A nanobody against the DNA-invertase Hin

The starting design is a nanobody that lays its CDR3 loop along a strand of the bacterial DNA-invertase Hin and rests against a neighbouring helix. All the structures and binding outcomes here come from computation, and none has been measured.

Target: MRIGYARVSTQEQETRAQLDALSKAGVELIHEEKRSGAILRRPVLDKLLRNLKRGDTLVVYKLDRIARSLKHLLSIIERLQDRGADFESLTEHIDTNTPAGRLMLQMLGAFA

Starting design: QVQLQESGGGLVQAGGSLRLSCAASRSLSGNVDLNWYRQPPGMQRELVATILSNGSISYADSVKGRFTISRDRARNTVYLQMNSLKPEDTGVYYCNAYERLYARGITPLYWGQGTQVTVSS

The two are predicted to dock like this:
């Protein structure tokens, strides 16, 4: 299943661009994270990562919607791999369903 | 679950008009955004028109002034009135709905199967 994750804000145009891109990418369900107050936690993302199943692909508009650093991104990817799930970023054109996408992430992990 | 079914497509001469309908299997009231997309031959699907849950309407620049989106809440139907049609409007037209479930933090997306619109010169 192609499952989207979007971080939504009060800027409606930016939010619509994310949703439109995810919809056109064949996403069937979007999990939306609202900006939390003083805490940088992402409870929607954390729950989503725990509930992904083998064969699912997590789709995001941009990498900065899911990770704050390369190290953080690689930890998220590792969690997905443990569940047999894949990852796709639409703006950066990264797709772990492809050999090129997997190689790119292996190379990035070597530099981390 | 919401099932969407489009109708009203067909062959029309340039300058003509068509009215597309999208019937929903249940009420589309509440926090639902309603959209029409189209896929021209050999091209990617593109957004044509939107009604947001708050009633705001928007159009792609290529169809402004020619197309009108509307809804009939009593019939659970959304319409796309297409006037002054051009050959470049040819494509498969899809109805789409975003059902925002704020309490659950999820937005299911629903697509119709599409209806063909062909505009001949």
């Amino acid at each position: 299943m192609r499952i989207g994750y979007a971080r939504v804000s009060t800027q409606e145009q930016e939010t619509r661009a994310q949703l439109d891109a995810l919809s056109k990418a064949g996403v069937e369900l979007i999990h939306e994270e609202k900006r939390s107050g003083a805490i940088l936690r992402r409870p929607v993302l954390d729950k989503l990562l725990r509930n992904l199943k083998r064969g699912d692909t997590l789709v995001v508009y941009k990498l900065d919607r899911i990770a704050r650093s390369l190290k953080h991104l690689l930890s998220i990817i590792e969690r997905l791999q443990d569940r047999g799930a894949d990852f796709e970023s639409l703006t950066e054109h990264i797709d772990t369903n492809t050999p090129a996408g997997r190689l790119m992430l292996q190379m990035l992990g070597a530099f981390a | 679950q919401v099932q969407l079914q489009e109708s009203g497509g067909g062959l029309v001469q340039a300058g003509g008009s068509l009215r597309l309908s999208c019937a929903a299997s249940r009420s589309l009231s509440g926090n639902v955004d309603l959209n029409w997309y189209r896929q021209p031959p050999g091209m990617q699907r593109e957004l044509v028109a939107t009604i947001l849950s708050n009633g705001s309407i928007s159009y792609a620049d290529s169809v402004k002034g020619r197309f009108t989106i509307s809804r009939d809440r009593a019939r659970n139907t959304v319409y796309l009135q297409m006037n002054s049609l051009k050959p470049e409007d040819t494509g498969v037209y899809y109805c789409n709905a975003y059902e925002r479930l704020y309490a659950r933090g999820i937005t299911p997306l629903y697509w119709g199967q599409g209806t063909q619109v062909t505009v001949s010169s």

Numbering runs sequentially along each chain, without an antibody scheme. The binder's Thr107 and Leu109 form backbone hydrogen bonds with target Ile30 and Glu28, and its Arg100 makes a salt bridge with Glu32. On the target helix, Arg16 meets the binder's Asp33 and Asn35, while Leu19, Asp20, Ser23 and Lys24 face its Tyr37, Tyr98 and Trp111. Each round mutates the reference, meaning the best binder so far.

Problem: Binder Thr50 grazes target Arg16, and Ile106 packs against target Leu29 and His31. What does T50G/I106S do?

Solution: Predicted binding is reduced, and no reliable pose emerges. Serine probably covers Leu29 less well than isoleucine, but either mutation could be responsible.

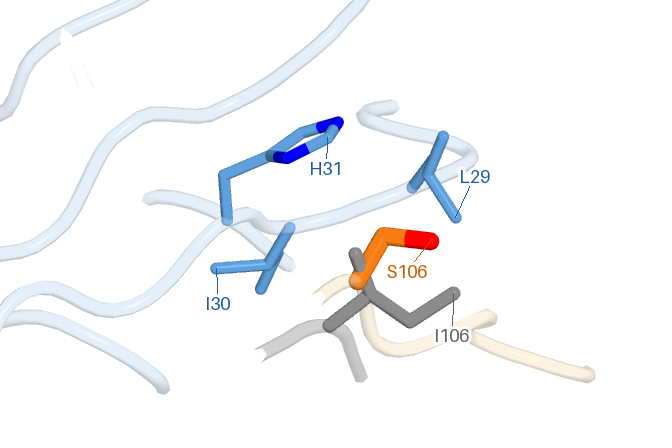
I106S beside target Leu29, Ile30 and His31, with the old side chain gray, the new one orange and target residues blue. Only one of the repeated predictions is pictured each time, with dashes for its possible hydrogen bonds; the discussion ignores those that don't recur across predictions.

Problem: Binder Tyr98 lies against target Leu19 and Ser23, hydrogen bonding to Ser23 and the Leu19 backbone. Ile106 covers target Leu29 and His31. How does Y98I/I106W fare?

Solution: It is predicted to bind far worse and cannot be placed with confidence. Losing a ring at the helix or adding bulk at the strand could explain this.

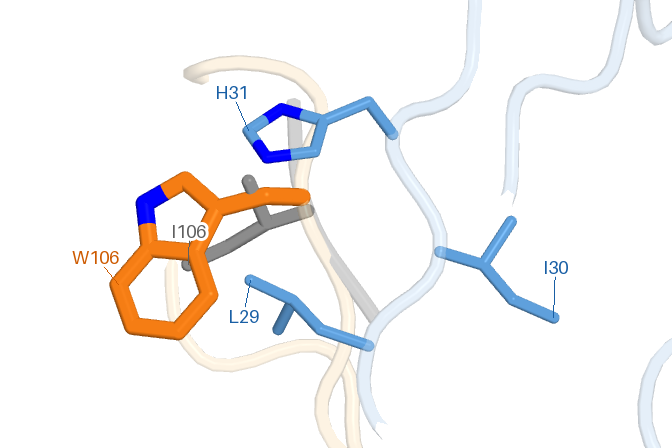
I106W with target Leu29, Ile30 and His31.

Problem: Binder Leu109 sits among target Ser23, Glu28, Leu29 and Ile30. What follows from L109W?

Solution: Predicted affinity is much lower, with no dependable pose. Tryptophan may be too large to fit between helix and strand while keeping the backbone bond to Glu28.

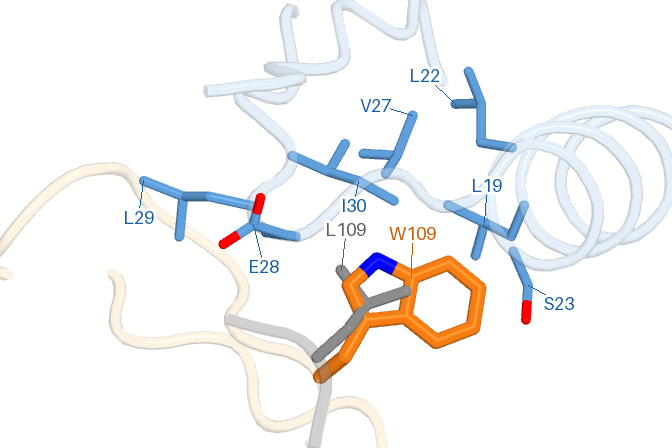
L109W among target Leu19, Leu22, Ser23 and Val27 through Ile30.

Problem: What about L109F, which puts a single ring in that same space between target Ser23 and Ile30?

Solution: Predicted binding is reduced, and the placement is again uncertain. The penalty is smaller than with tryptophan, as would be expected if room is limited.

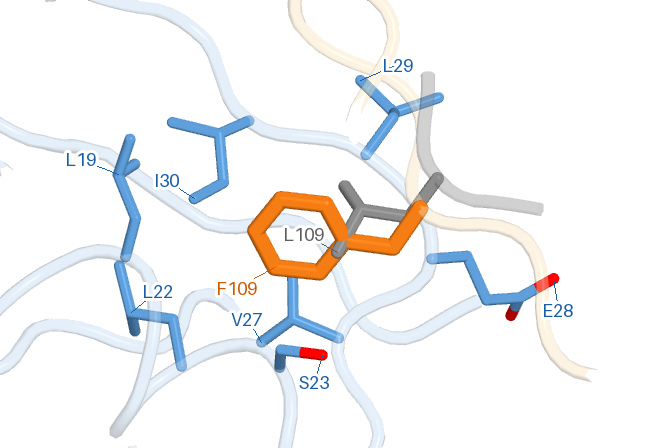
L109F among target Leu19, Leu22, Ser23 and Val27 through Ile30.

Problem: Y98E replaces the binder's ring on target Leu19 and Ser23 with a carboxylate. What happens?

Solution: The variant is predicted to bind much worse and finds no convincing pose. A negative charge probably suits neither the nonpolar Leu19 nor the target's nearby Asp20.

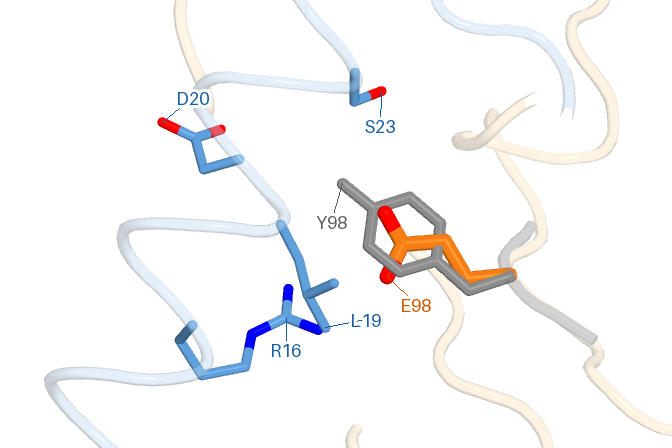
Y98E laid onto the earlier design's pose, with target Arg16, Leu19, Asp20 and Ser23.

Problem: Binder Ser58 has no lasting target contact, while Thr107 hydrogen bonds to target Glu32 and pairs with the Ile30 backbone. What does S58N/T107I bring?

Solution: Predicted binding is improved, and this becomes the reference. Ile107 keeps the backbone bond and packs against Ile30 and Glu32, while Asn58 makes no steady contact. The added nonpolar packing is the likelier cause, though this round does not isolate it.

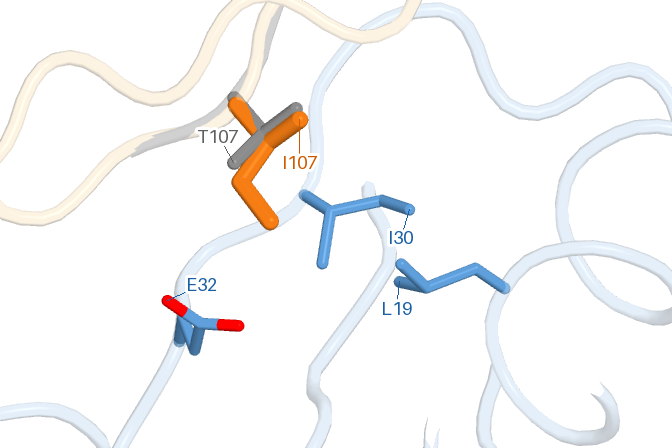
T107I with target Leu19, Ile30 and Glu32.

Problem: How does the binder respond to I106F alone, at the position over target Leu29 and His31?

Solution: Predicted affinity is far lower, and no pose is trustworthy. Both side chains are hydrophobic, so shape seems to matter here.

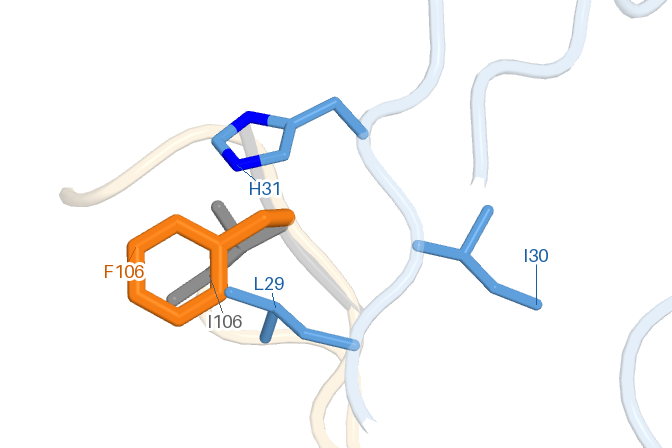
I106F beside target Leu29, Ile30 and His31.

Problem: Binder Arg100 forms a salt bridge with target Glu32. What is the effect of R100S?

Solution: Predicted binding is sharply reduced, leaving the placement unresolved. Serine lacks both the charge and the reach of arginine, and either may matter beside this glutamate.

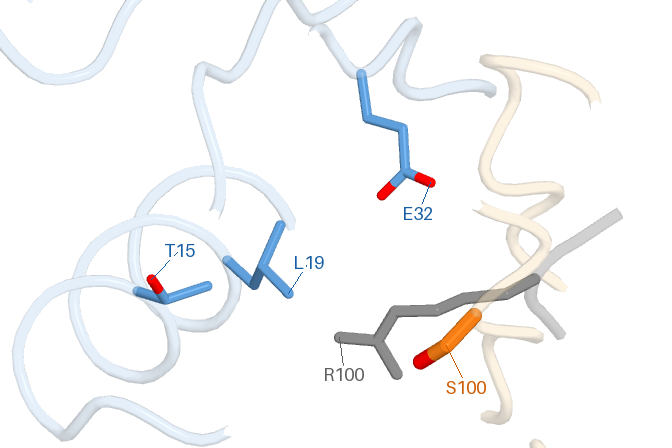
R100S with target Thr15, Leu19 and Glu32.

Problem: Binder Ile106 touches target Leu29 and His31, and Ile107 touches target Ile30 and Glu32. Where does I106F/I107K lead?

Solution: This pair is predicted to bind far worse, without a credible pose. Lysine could in principle pair with Glu32, but it does not rescue Phe106, which is costly by itself.

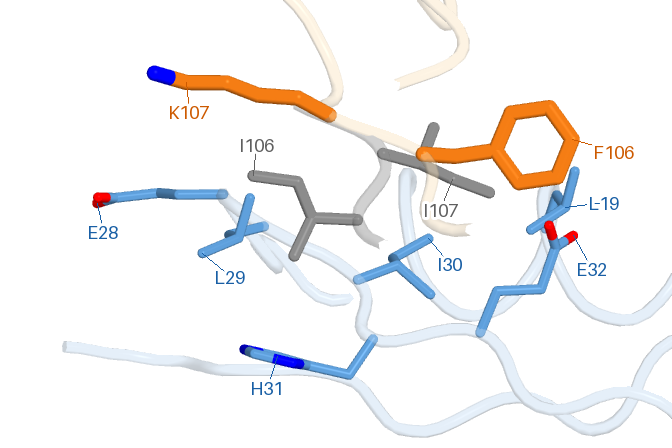
I106F/I107K laid onto the earlier design's pose, with target Leu19 and Glu28 through Glu32.

Problem: L109V shortens the binder side chain that meets target Ser23, Glu28, Leu29 and Ile30. How does it compare?

Solution: Predicted affinity is higher, so Val109 joins the reference. It gives up Leu29 but keeps the other contacts and the backbone bond. Elsewhere, binder Tyr37 gains packing against target Asp20, and Tyr98 recovers its hydrogen bond to target Ser23. Compact, beta-branched valine favors an extended backbone and probably fits this space more easily.

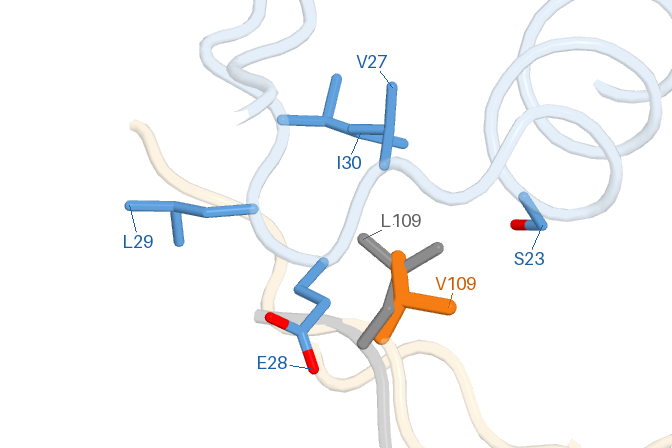
L109V with target Ser23 and Val27 through Ile30.

Problem: Binder Gly105 pairs with the backbone of target Glu32, while Ile107 pairs with target Ile30 and leans on Glu32. What does G105L/I107T do?

Solution: Predicted binding is greatly reduced, and no firm pose results. Threonine may forfeit the packing of isoleucine, but the share owed to Leu105 is unknown.

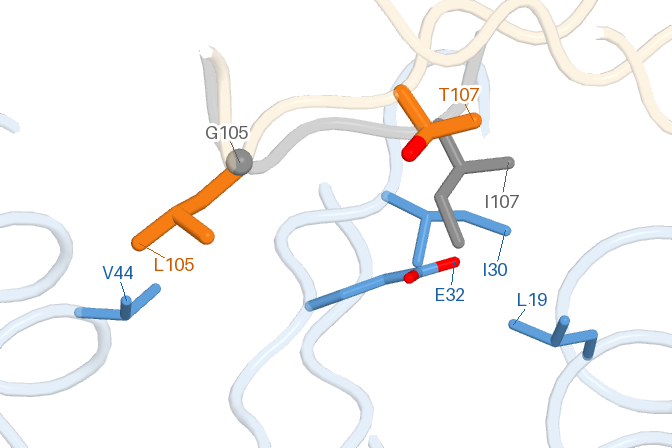
G105L/I107T with target Leu19, Ile30, Glu32 and Val44.

Problem: Binder Tyr102 rests on target Lys34, and Pro108 on target Leu29. What comes of exchanging them in Y102P/P108Y?

Solution: The design is predicted to bind better, and both mutations are carried forward. Tyr108 stays on Leu29, Pro102 has no persistent contact, and binder Tyr37 loses its packing against target Asp20. These contacts do not explain the gain, which might reflect a change in loop shape.

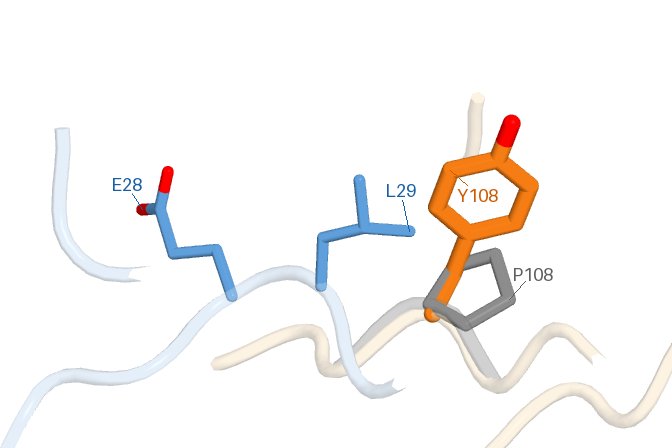
P108Y beside target Glu28 and Leu29.

Problem: Binder Thr50 now hydrogen bonds to target Arg16, and Tyr98 still lies on target Leu19 and Ser23. How does T50D/Y98V fare?

Solution: Predicted affinity is much lower. Asp50 forms a salt bridge with Arg16, but Val98 only brushes Ser23, and binder Ile106 leaves target Leu29. The new charge pair apparently cannot make up for the missing ring.

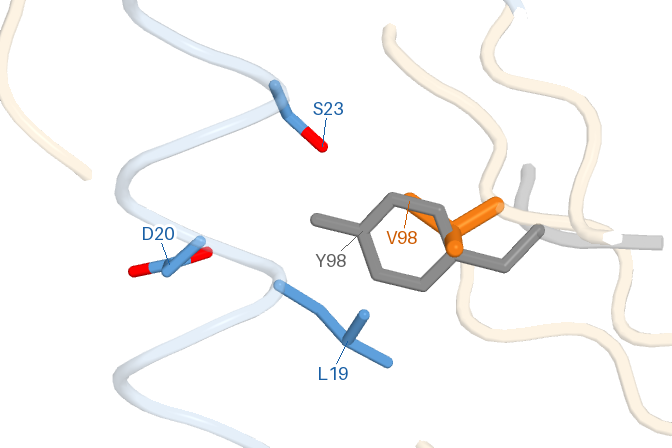
Y98V with target Leu19, Asp20 and Ser23.

Problem: Binder Tyr108 lies against target Leu29. What happens with Y108N?

Solution: Predicted binding is essentially unchanged, and the reference keeps Tyr108. Asn108 only skims target Glu28 and Leu29, suggesting that packing from this position contributes little.

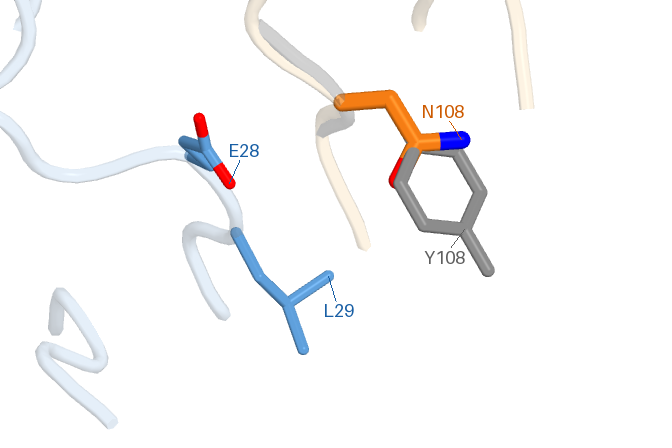
Y108N beside target Glu28 and Leu29.

Problem: With binder Tyr108 on target Leu29, and Val109 against target Ser23, Glu28 and Ile30, what does Y108W/V109I change?

Solution: Predicted affinity is about the same, so the reference stands. Trp108 adds contact with target Met1, and Ile109 with target Val27. Hydrogen bonding to Ser23 passes from binder Tyr98 to Asn96 and Trp111, and Thr50 loses its bond to target Arg16. The gains and losses may cancel.

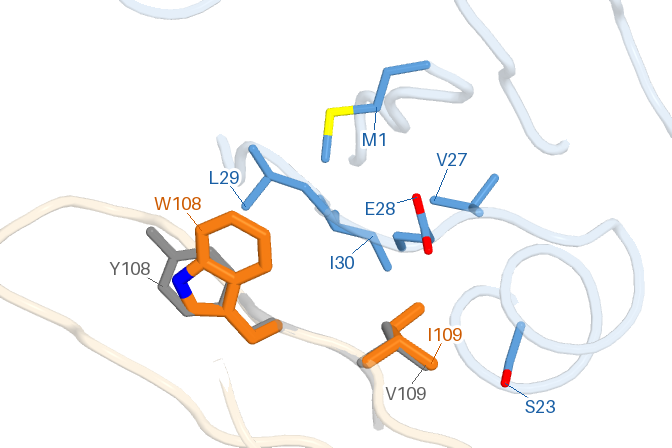
Y108W/V109I with target Met1, Ser23 and Val27 through Ile30.

Problem: Binder Pro102 has no steady partner, while Ile107 now contacts target Leu19, Ile30 and Glu32. What results from P102A/I107T?

Solution: The variant is predicted to bind worse. Ala102 also lacks a partner. Thr107 keeps the backbone bond but trades packing for a hydrogen bond to Glu32, and binder Arg100 regains a salt bridge with Glu32 that the reference lacks. Nonpolar packing may be worth more than these polar contacts, although removing the proline could also cost.

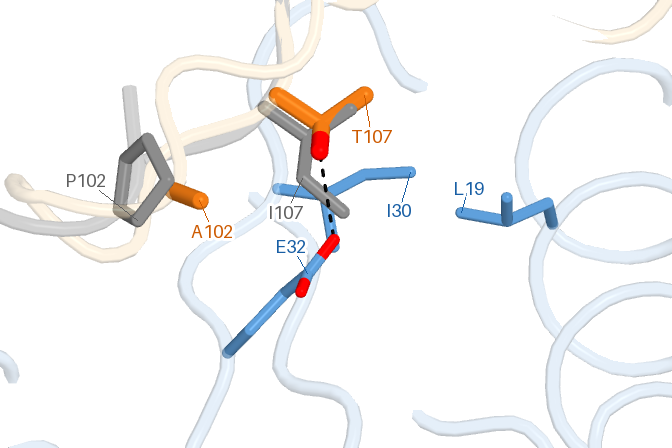
P102A/I107T with target Leu19, Ile30 and Glu32.

Problem: Binder Gly105 bonds to the backbone of target Glu32, and Val109 sits among target Ser23, Glu28 and Ile30. What about G105R/V109T?

Solution: Predicted binding is roughly unchanged, and neither mutation is kept. Both backbone pairings survive. Arg105 reaches target Val44, Thr109 hydrogen bonds to the backbone of target Val27, and binder Trp111 picks up target Lys24. Threonine's valine-like shape may be why it is tolerated.

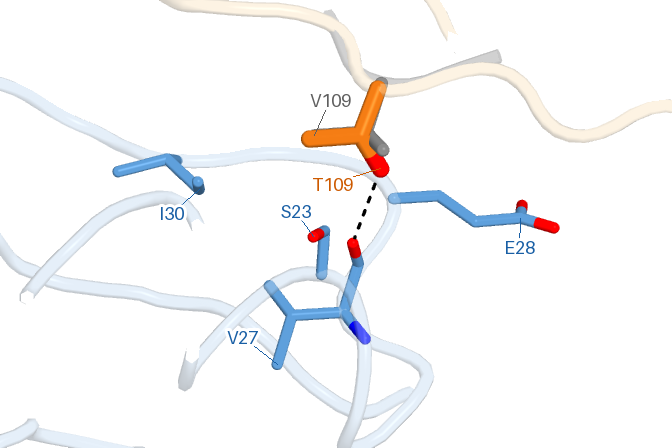
V109T with target Ser23, Val27, Glu28 and Ile30.

Problem: Binder Tyr98 packs and hydrogen bonds at target Leu19 and Ser23, and Gly105 pairs with target Glu32. What does Y98W/G105N do?

Solution: Predicted binding is improved, giving a new reference. Trp98 loses the bond to the Leu19 backbone but spreads over target Arg16, Leu19 and Asp20 and still bonds to Ser23. Asn105 keeps the backbone pairing and touches target Val44. Binder Tyr37 and Asn58 gain packing against Asp20 and Arg16 respectively, and the Arg100 salt bridge returns, while binder Arg45, Thr50 and Trp111 lose hydrogen bonds. Broader coverage of the helix is a plausible cause, but neither mutation is tested alone.

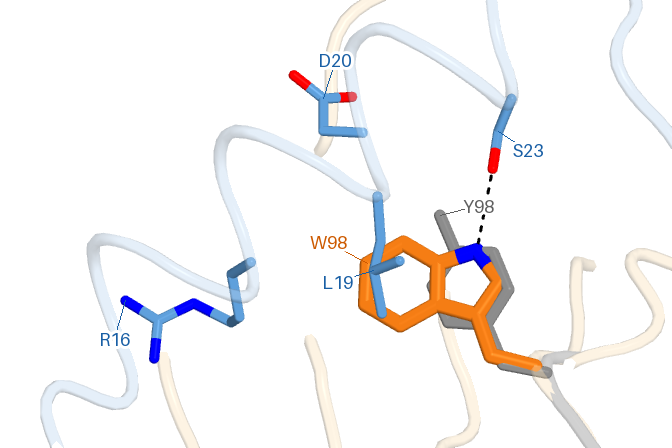
Y98W with target Arg16, Leu19, Asp20 and Ser23.

This reference is the best design overall. It carries S58N/Y98W/Y102P/G105N/T107I/P108Y/L109V, has a confidently modelled interface, and is predicted to bind far better than the start.

Final design: QVQLQESGGGLVQAGGSLRLSCAASRSLSGNVDLNWYRQPPGMQRELVATILSNGSINYADSVKGRFTISRDRARNTVYLQMNSLKPEDTGVYYCNAWERLPARNIIYVYWGQGTQVTVSS

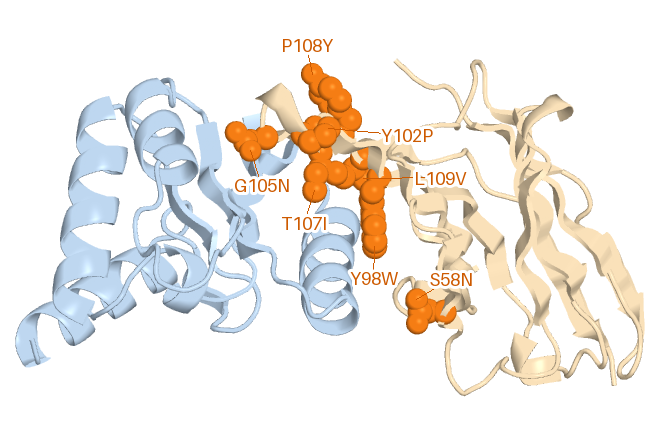
The final complex, with the target pale blue, the binder pale orange and side chains that differ from the start as orange spheres.

Against this target, the predictions favor a CDR3 whose backbone at 105, 107 and 109 pairs with target Glu32, Ile30 and Glu28. Along that stretch they favor isoleucine at binder positions 106 and 107 and a compact, beta-branched residue such as valine at 109. They also favor a large aromatic at 98 to cover the helix around target Leu19, supported by binder Tyr37 and Trp111, and arginine at 100 near target Glu32. Binder position 108 tolerates varied side chains, and 105 can hold asparagine or arginine as well as glycine.

The predictions argue against aromatic rings at 106 and 109, glutamate at 98 and serine at 100. With less certainty, because those mutations come in pairs, they also disfavor aliphatic residues at 98, serine at 106 and threonine at 107.